# Substitutions in a nanobody against a lumazine-binding protein

The target was a lumazine-binding protein from Aspergillaceae.

Target sequence: MRNPTCPQDIKPTRTADFHEILAVAKLYTDAVRTSNPECIHKSFHKDATMCGHIGPDFANGPVTDLLEIMKEKGPEPSLISHLHILSTTPTTAIVEVDAEVDTVGFRDHLCMAKVDGRWQVMTKLYHLYEKKRA

Starting nanobody, numbered sequentially along the chain: EVQLVESGGGLVQAGGSLRLSCAASGFLFRLSRMGWYRQAPGKQRVVVASIYLRGSTDYPDSVKGRFTISRDNAKNTVYLQMNSLKPEDTAVYYCAKSIIGLVPTIHWGQGTQVTVSS

This is the structural model for those sequences.
């Protein structure tokens, strides 16, 4: 009895993984809407980092900076967002987050990993746009 | 609770110098933009200095070359060195911060009076 294999016939990413990846990314945007730190704890690795531009300013630091910013800023319940998976492997994903309030917003790239069966954000690379469209 | 406490104001002769300090607490200072505004009697509050996260600065032409903003992230403090003071610089000076976020908001201190006599 022969057990043939064809590498190109193996589906590289389960459809359920796409749903799980987007669900984790949604926890991030839910955290921004609600200022709920548990949404960050459920979506980001404890050692996760973030960096990027806030208008002309570059910043980098641990994900705990996000928790402090959310605490100071408070909730943004009118945030509208769009999530787009840019790339996957069996253990990694890149998700684009596009979000705004009244034409002021941000664009993020969430670098995600599947660790012990759970998808989580390892790094957020971002740009926060500060100017309102006319 | 955001707190901004200005000090170092006072009466000074024209041509003199003053250094204002602003002690900050209750927020993530190293990720906040800081600035100084002033309000002369009967006038609107206007920016006189801004300092960004990595230390770059911006000034209106009316004070450029005379005023210098600086920050010390270890002490959560922002400074305004004011040189070559003119009577037109007489105002209440306010320390300010911008919240990083989608819709920026400005928090103000209580202000310190600067009076420049001729």
């Amino acid at each position: 009895m022969r057990n043939p294999t064809c590498p190109q016939d193996i589906k590289p990413t389960r459809t359920a993984d796409f749903h799980e990846i987007l669900a984790v990314a949604k926890l991030y945007t839910d955290a921004v809407r609600t200022s709920n730190p548990e949404c960050i704890h459920k979506s980001f690795h404890k050692d996760a980092t973030m960096c990027g531009h806030i208008g002309p300013d570059f910043a980098n630091g641990p994900v705990t900076d996000l928790l402090e910013i959310m605490k100071e800023k408070g909730p943004e319940p009118s945030l509208i967002s769009h999530l787009h998976i840019l790339s996957t492997t069996p253990t990694t994903a890149i998700v684009e987050v596009d979000a705004e309030v009244d034409t002021v917003g941000f664009r993020d790239h969430l670098c995600m990993a599947k660790v012990d069966g759970r998808w989580q954000v390892m790094t957020k690379l971002y740009h926060l746009y500060e100017k309102k469209r006319a | 609770e955001v707190q901004l406490v200005e000090s170092g104001g006072g009466l000074v002769q024209a041509g003199g110098s003053l250094r204002l300090s602003c002690a900050a607490s209750g927020f993530l200072f190293r990720l906040s933009r800081m600035g100084w505004y002033r309000q002369a009697p009967g006038k609107q509050r206007v920016v006189v200095a801004s300092i960004y996260l990595r230390g770059s600065t911006d000034y209106p032409d009316s004070v450029k070359g005379r005023f210098t903003i600086s920050r010390d992230n270890a002490k959560n403090t922002v400074y305004l060195q004011m040189n070559s003071l003119k009577p037109e610089d007489t105002a209440v000076y306010y320390c300010a911060k911008s919240i990083i976020g989608l819709v920026p908001t400005i928090h103000w201190g209580q202000g310190t009076q600067v009076t420049v006599s001729s």

All structures and binding effects described here were computed, and none was measured.

1. The first mutant combined L28S and M34F in CDR1 with L53I in CDR2, and was predicted to strengthen binding greatly over the starting design. L28 had rested against target D65, whereas S28 hydrogen-bonded to target E68, plausibly a better match for this acidic helix. I53 kept the backbone hydrogen bond and packing with target D57 and also reached target A59. Neither M34 nor F34 made steady contact. Elsewhere, Y52 gained packing with target P56, as did I99 and I100 with target I69. No single substitution could be credited, and all three were carried forward as the reference.

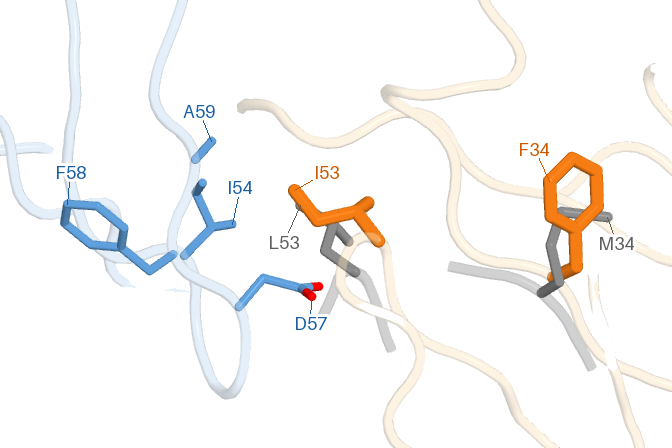
Binder substitutions L53I and M34F with target I54, D57, F58 and A59, showing old side chains in gray, new ones in orange and target residues in blue. Throughout, dashed lines are the polar contacts of just the one model drawn; the text follows the consensus of the predictions, so the two can differ.

2. R30K, R33L and L102R together gave a large predicted loss against the reference. K30 preserved the salt bridge to target D65. R33 had formed salt bridges with target D57 and E130 and a hydrogen bond to the backbone of target I54, none of which a leucine side chain can supply. R102 paired with target E76 but gave up the leucine's packing against target V104, G105 and F106, and the binder shifted. The new charge pair apparently could not repay these losses.

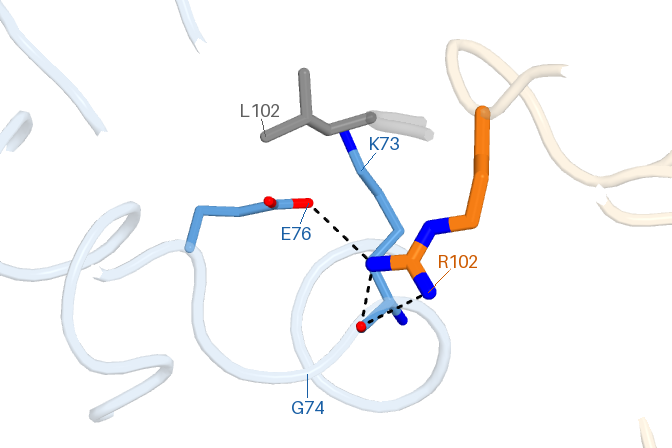
Binder L102R with target K73, G74 and E76, the old binder superimposed on the new pose.

3. With S28L, L31I and P104M, the nanobody was less likely to bind, by the model. L28 lay against target D65 and E68 but lacked the serine's hydrogen bond. I31 retained target I69 while losing target D65, and M104 made no steady contact where proline had grazed target K73. The unchanged L102 also lost its backbone hydrogen bond to target K73, so the cost may have been shared between CDR1 and CDR3.

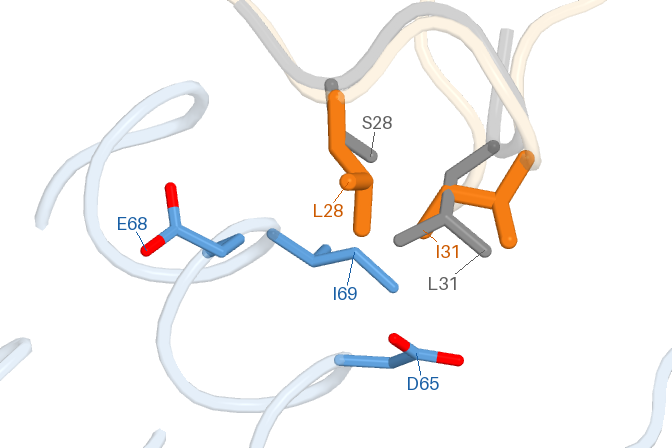
Binder L31I and S28L beside target D65, E68 and I69.

4. The mutant carrying S28Y, I100K and L102K was predicted to weaken binding sharply. It could not be placed reliably on the target, leaving its contacts unknown. In the reference, I100 lay against target I54 and I69, and L102 against target V104, G105 and F106. Burying lysines on these largely nonpolar surfaces would probably be costly, although the bulky Y28 may also have interfered.

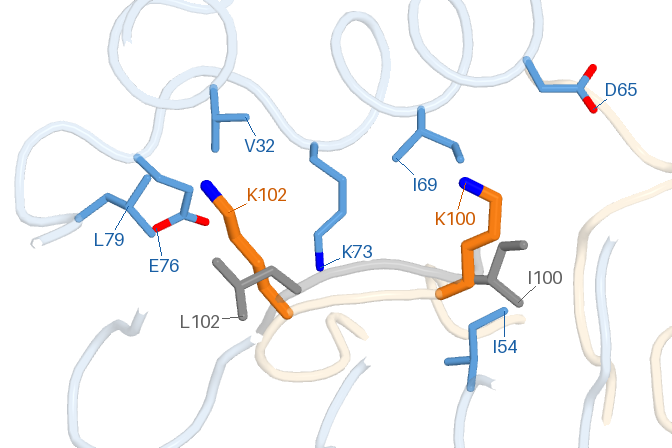
Binder L102K and I100K, laid onto the reference pose, with target I54, I69, K73 and E76.

5. A predicted loss followed from S28T, R33I and R54G. T28 still offered a hydroxyl to target E68. I33 only brushed target I54, leaving the arginine's salt bridges and hydrogen bond unreplaced. G54 formed a backbone hydrogen bond to target D57 in place of R54's packing against target F58, while Y52 and I53 lost their hold on target D57. CDR2 found other contacts along target residues 54 to 56, but these seemed insufficient compensation.

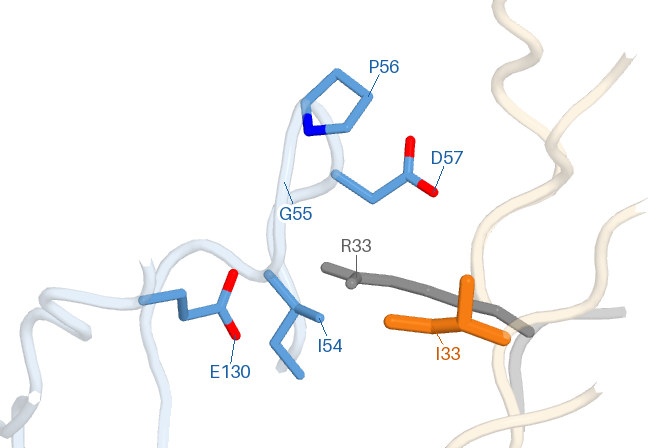
Binder R33I with target I54, D57 and E130.

6. Y52H, K97R and V103E were predicted to destabilize the complex. H52 hydrogen-bonded to target D57 but no longer covered target P56. R97 maintained the salt bridge to target E72, although nearby I99 lost contact with target K73. E103 kept the backbone hydrogen bond to target K73 and touched target V104, yet brought its negative charge close to target D102. That repulsion was one plausible contributor, alongside the lost packing.

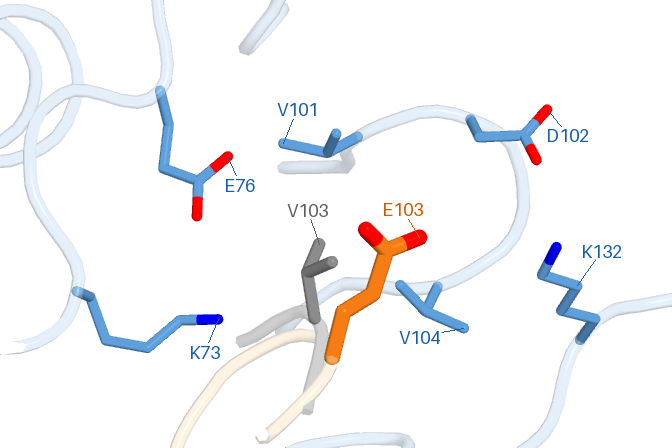
Binder V103E with target K73, E76, D102 and V104.

7. Introducing S28G, L31F and L102Y made the nanobody far less likely to bind, by the model. No dependable bound arrangement emerged. Glycine removed the hydroxyl that had bonded to target E68, and aromatic rings replaced leucines that had fitted against target D65 and I69 and against target residues 104 to 106. The rings may have been too large for those sites, but there were no reliable contacts to confirm this.

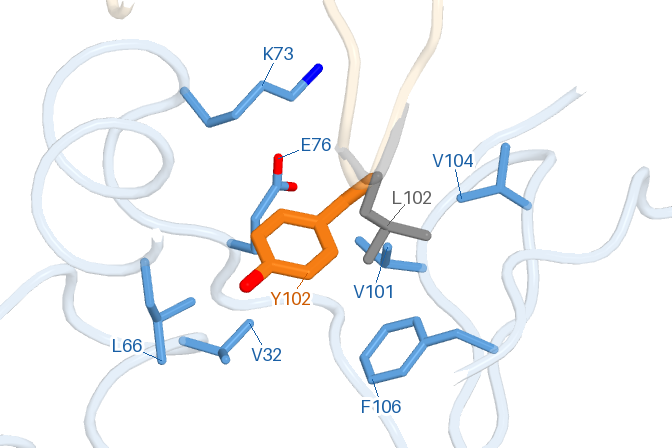
Binder L102Y with target K73, E76, V104 and F106.

8. For S28L, R33E and I100V, the result was a large predicted loss, with no trustworthy placement of the binder. R33E reversed the charge that had paired with target D57 and E130, making repulsion a reasonable suspicion. The mutant also lacked the S28 hydroxyl and had a shorter side chain where I100 had spanned target I54 and I69.

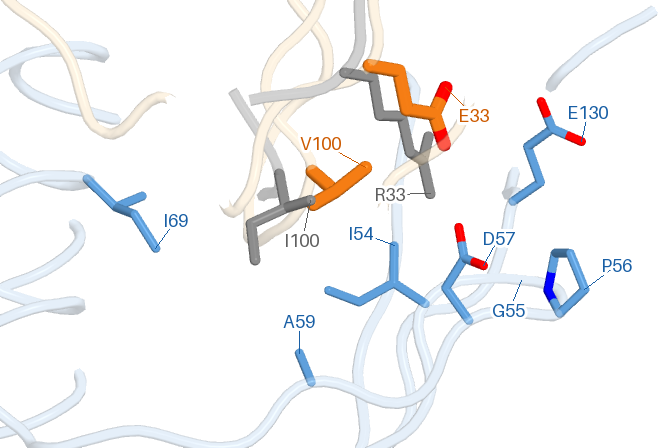
Binder R33E and I100V with target I54, D57, I69 and E130.

9. S56T and D58E in CDR2, with V103S in CDR3, produced a predicted gain. Binder positions 56 and 58 had no steady target contact before or after. V103 had made a backbone hydrogen bond to target K73, whereas S103 only skimmed target K73 and E76. The contacts therefore did not explain the improvement. This mutant became the reference, adding its three substitutions to L28S, M34F and L53I.

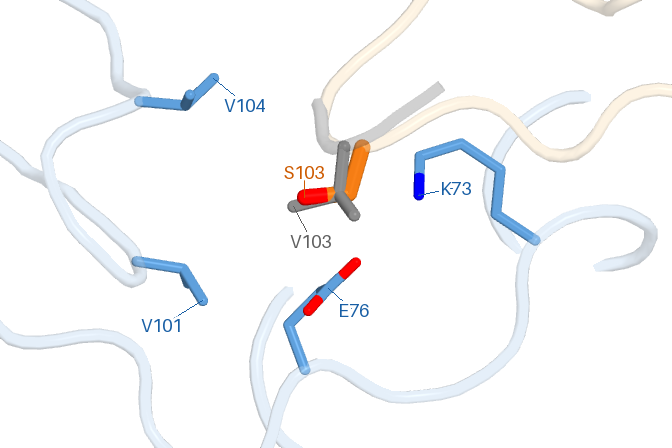
Binder V103S with target K73, E76, V101 and V104.

10. Against the new reference, R33I, I53P and I99L were predicted to weaken binding. L99 met target I69, E72 and K73 just as isoleucine had. I33 again forfeited the arginine's polar contacts. P53, which has no backbone amide hydrogen, lost the hydrogen bond to target D57 and the packing against target A59, and neighboring R54 came away from target F58. These losses probably outweighed the new bonds from S28 to target E72 and from R30 to target E68.

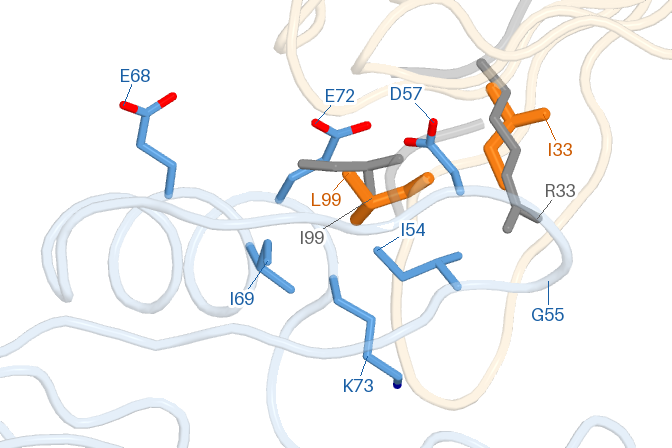
Binder I99L and R33I with target I54, D57, I69, E72 and K73.

11. Three valine substitutions, Y52V, I53V and I100V, left the nanobody less likely to bind, by the model. V52 still touched target P56 and D57, and V53 kept its backbone hydrogen bond to target D57, to which R54 added another. However, V53 no longer reached target A59, and V100 fell short of target I69. The pattern suggested that side-chain reach mattered here as well as hydrophobic character.

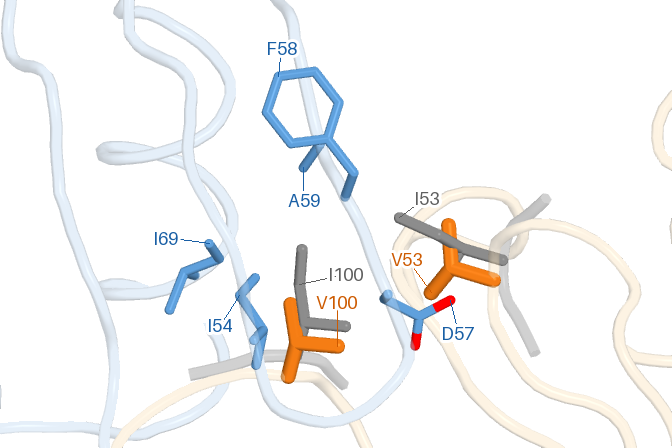
Binder I100V and I53V with target I54, D57, A59 and I69.

12. The combination of Y52N, R54T and L102Q was predicted to destabilize the complex. N52 hydrogen-bonded to target D57 but lost target P56, and T54 scarcely reached target F58. Q102 left the leucine's site around target V104 and F106 and made only a glancing contact with target E130. As the binder moved, R30 and G101 found new hydrogen bonds while I53 lost its own to target D57. Polar contacts appeared to be a poor exchange for the original packing.

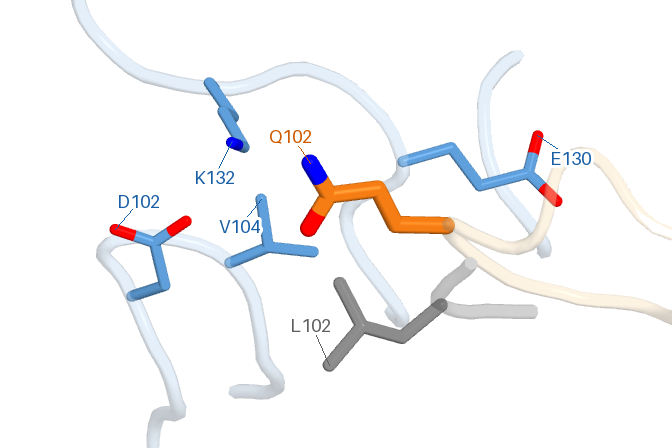
Binder L102Q with target D102, V104, E130 and K132, the old binder superimposed on the new pose.

13. R33Y, Y52D and I99T brought a large predicted loss. Neither Y33 nor D52 held a steady contact, and the aspartate may have been repelled by target D57, against which Y52 had rested. T99 just grazed target E72, where isoleucine had covered target I69, E72 and K73. The binder changed position, and I53, R54 and I100 also lost interactions, so the disruption extended across both the target's strand and its helix.

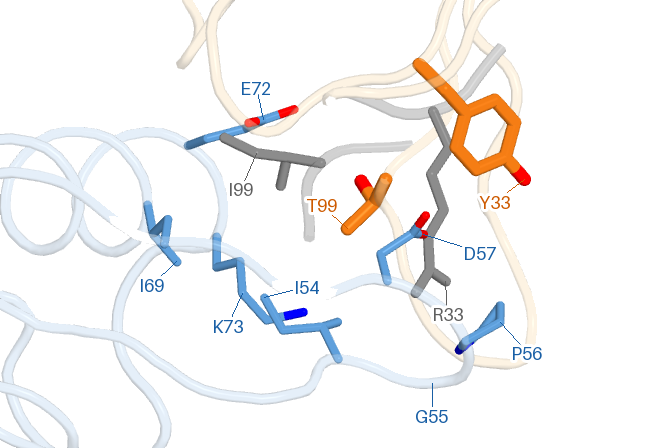
Binder R33Y and I99T with target I54, D57, I69, E72 and K73.

14. The mutant with F27Y, S28D and Y52F was much less likely to bind, by the model. Its position on the target was too uncertain to assign contacts. The aromatic substitutions added a hydroxyl at F27, which had lightly touched target E72, and removed one at Y52. S28D put a negative charge where serine had bonded to target E68, offering the simplest chemical explanation, though it was not tested alone.

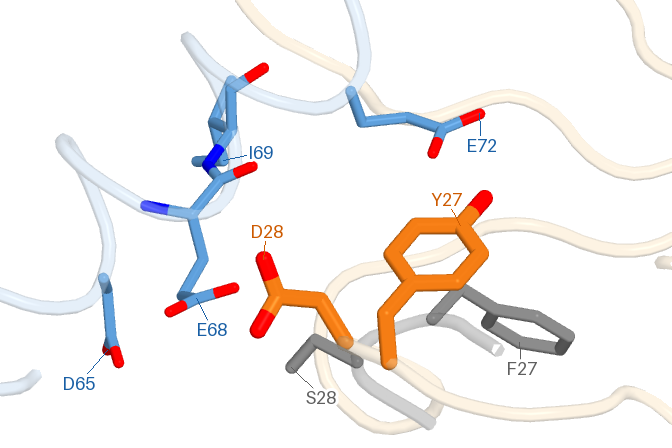
Binder S28D and F27Y with target D65, E68, I69 and E72.

15. F27L, Y52R and R54W were predicted to weaken binding substantially. L27 settled against target K71, R52 retained the tyrosine's contacts with target P56 and D57, and W54 kept the packing against target F58 while adding a hydrogen bond to its backbone. The one clear loss was the backbone hydrogen bond from I53 to target D57. It may have mattered, but the contacts did not account for so large an effect.

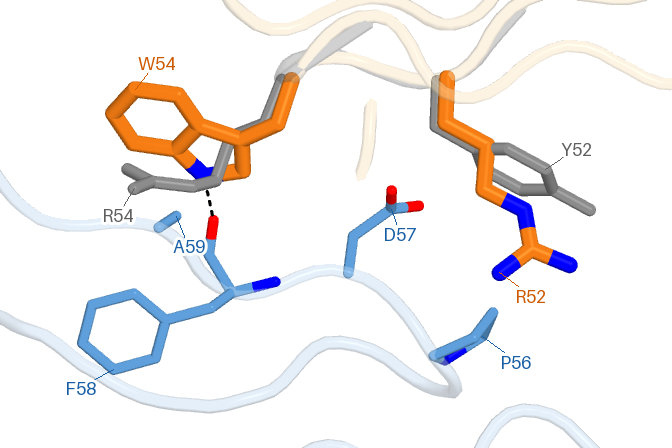
Binder Y52R and R54W with target P56, D57, F58 and A59.

16. Together, R33E, I53T and L102P were predicted to destabilize the complex severely. E33 placed a negative charge near target D57, replacing attraction with likely repulsion. T53 added a hydrogen bond to target D57 but lost target A59. P102 retained the backbone bond to target K73 and touched target V104 and L128, while giving up target E76, G105 and F106. The charge reversal was a likely contributor, consistent with mutant 8.

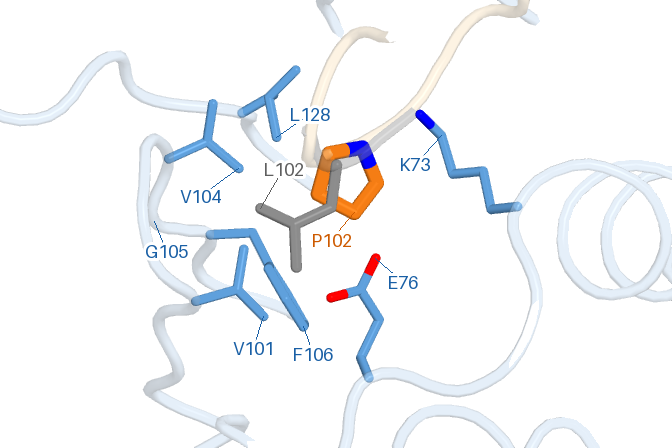
Binder L102P with target K73, V104, G105, F106 and L128.

17. With Y52P, R54I and S103G came a large predicted loss. P52 made only faint contact with target D57, although the binder's new I54 packed against target F58 and A59. Position 103 remained marginal, now near target E130. The binder shifted, and the unchanged R33 lost its bonds to target I54 and E130. Altering CDR2 may thus have disturbed an anchor in the neighboring loop.

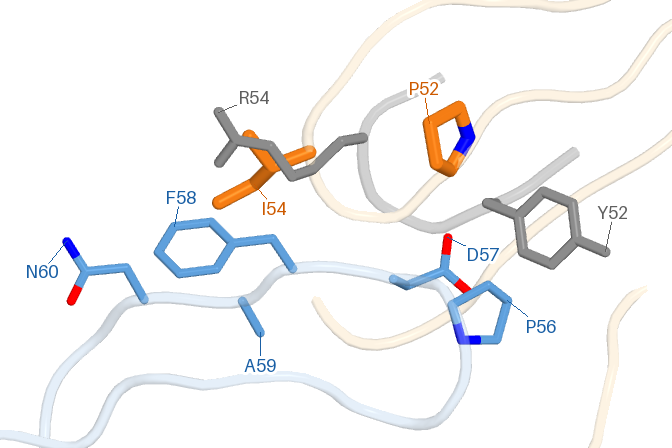
Binder R54I and Y52P with target P56, D57, F58, A59 and N60.

18. S28H, R33H and R54S made the nanobody far less likely to bind, by the model. No reliable complex was obtained, so any explanation rested on the reference contacts. Histidine is shorter than arginine and mostly uncharged at neutral pH, and probably could not bridge target D57 and E130. The other substitutions put the hydrogen bond to target E68 and the packing against target F58 at risk.

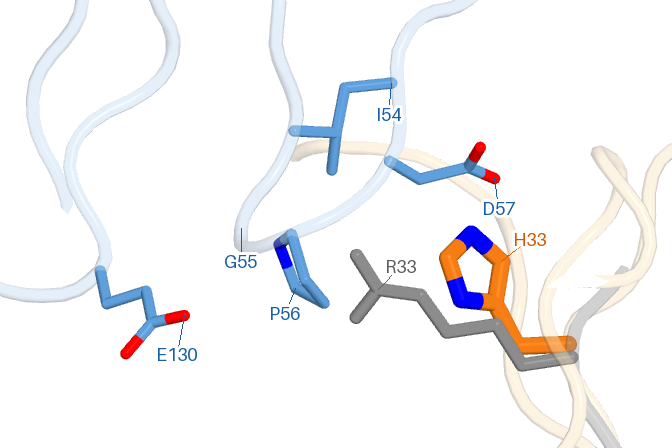
Binder R33H with target I54, D57 and E130.

The best design overall was mutant 9, carrying L28S, M34F, L53I, S56T, D58E and V103S. It showed a large predicted gain over the start, and its interface was modelled with moderate confidence.

Final sequence: EVQLVESGGGLVQAGGSLRLSCAASGFSFRLSRFGWYRQAPGKQRVVVASIYIRGTTEYPDSVKGRFTISRDNAKNTVYLQMNSLKPEDTAVYYCAKSIIGLSPTIHWGQGTQVTVSS

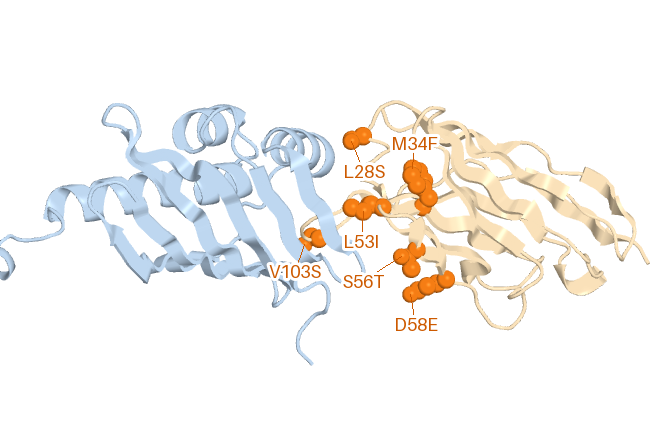
The whole final complex, with the target pale blue, the binder pale orange and side chains that differ from the start shown as orange spheres.

The predictions favored a binder that met this target's acidic residues with positive charge: R33 for target D57 and E130, R30 for target D65, and K97 for target E72. Lysine at 30 and arginine at 97 preserved their salt bridges, whereas no replacement tried at 33 did. A small hydroxyl side chain at binder position 28 suited target E68. Nonpolar packing completed the interface, with I99 and I100 around target I69 and L102 against target V104 to F106. In CDR2, the favored arrangement had Y52 over target P56 and D57, I53 reaching target A59 with its backbone bonded to target D57, and R54 against target F58.

The predictions disfavored mutants with acidic residues at binder positions 28, 33, 52 or 103, prolines at 52, 53 or 102, shorter side chains at 53 or 100, and charged, polar or aromatic replacements for L102. Because substitutions always came in groups, these preferences remained inferences. Added hydrogen bonds repeatedly failed to offset lost contacts, so the predictions favored keeping the charge pairs and aliphatic packing together.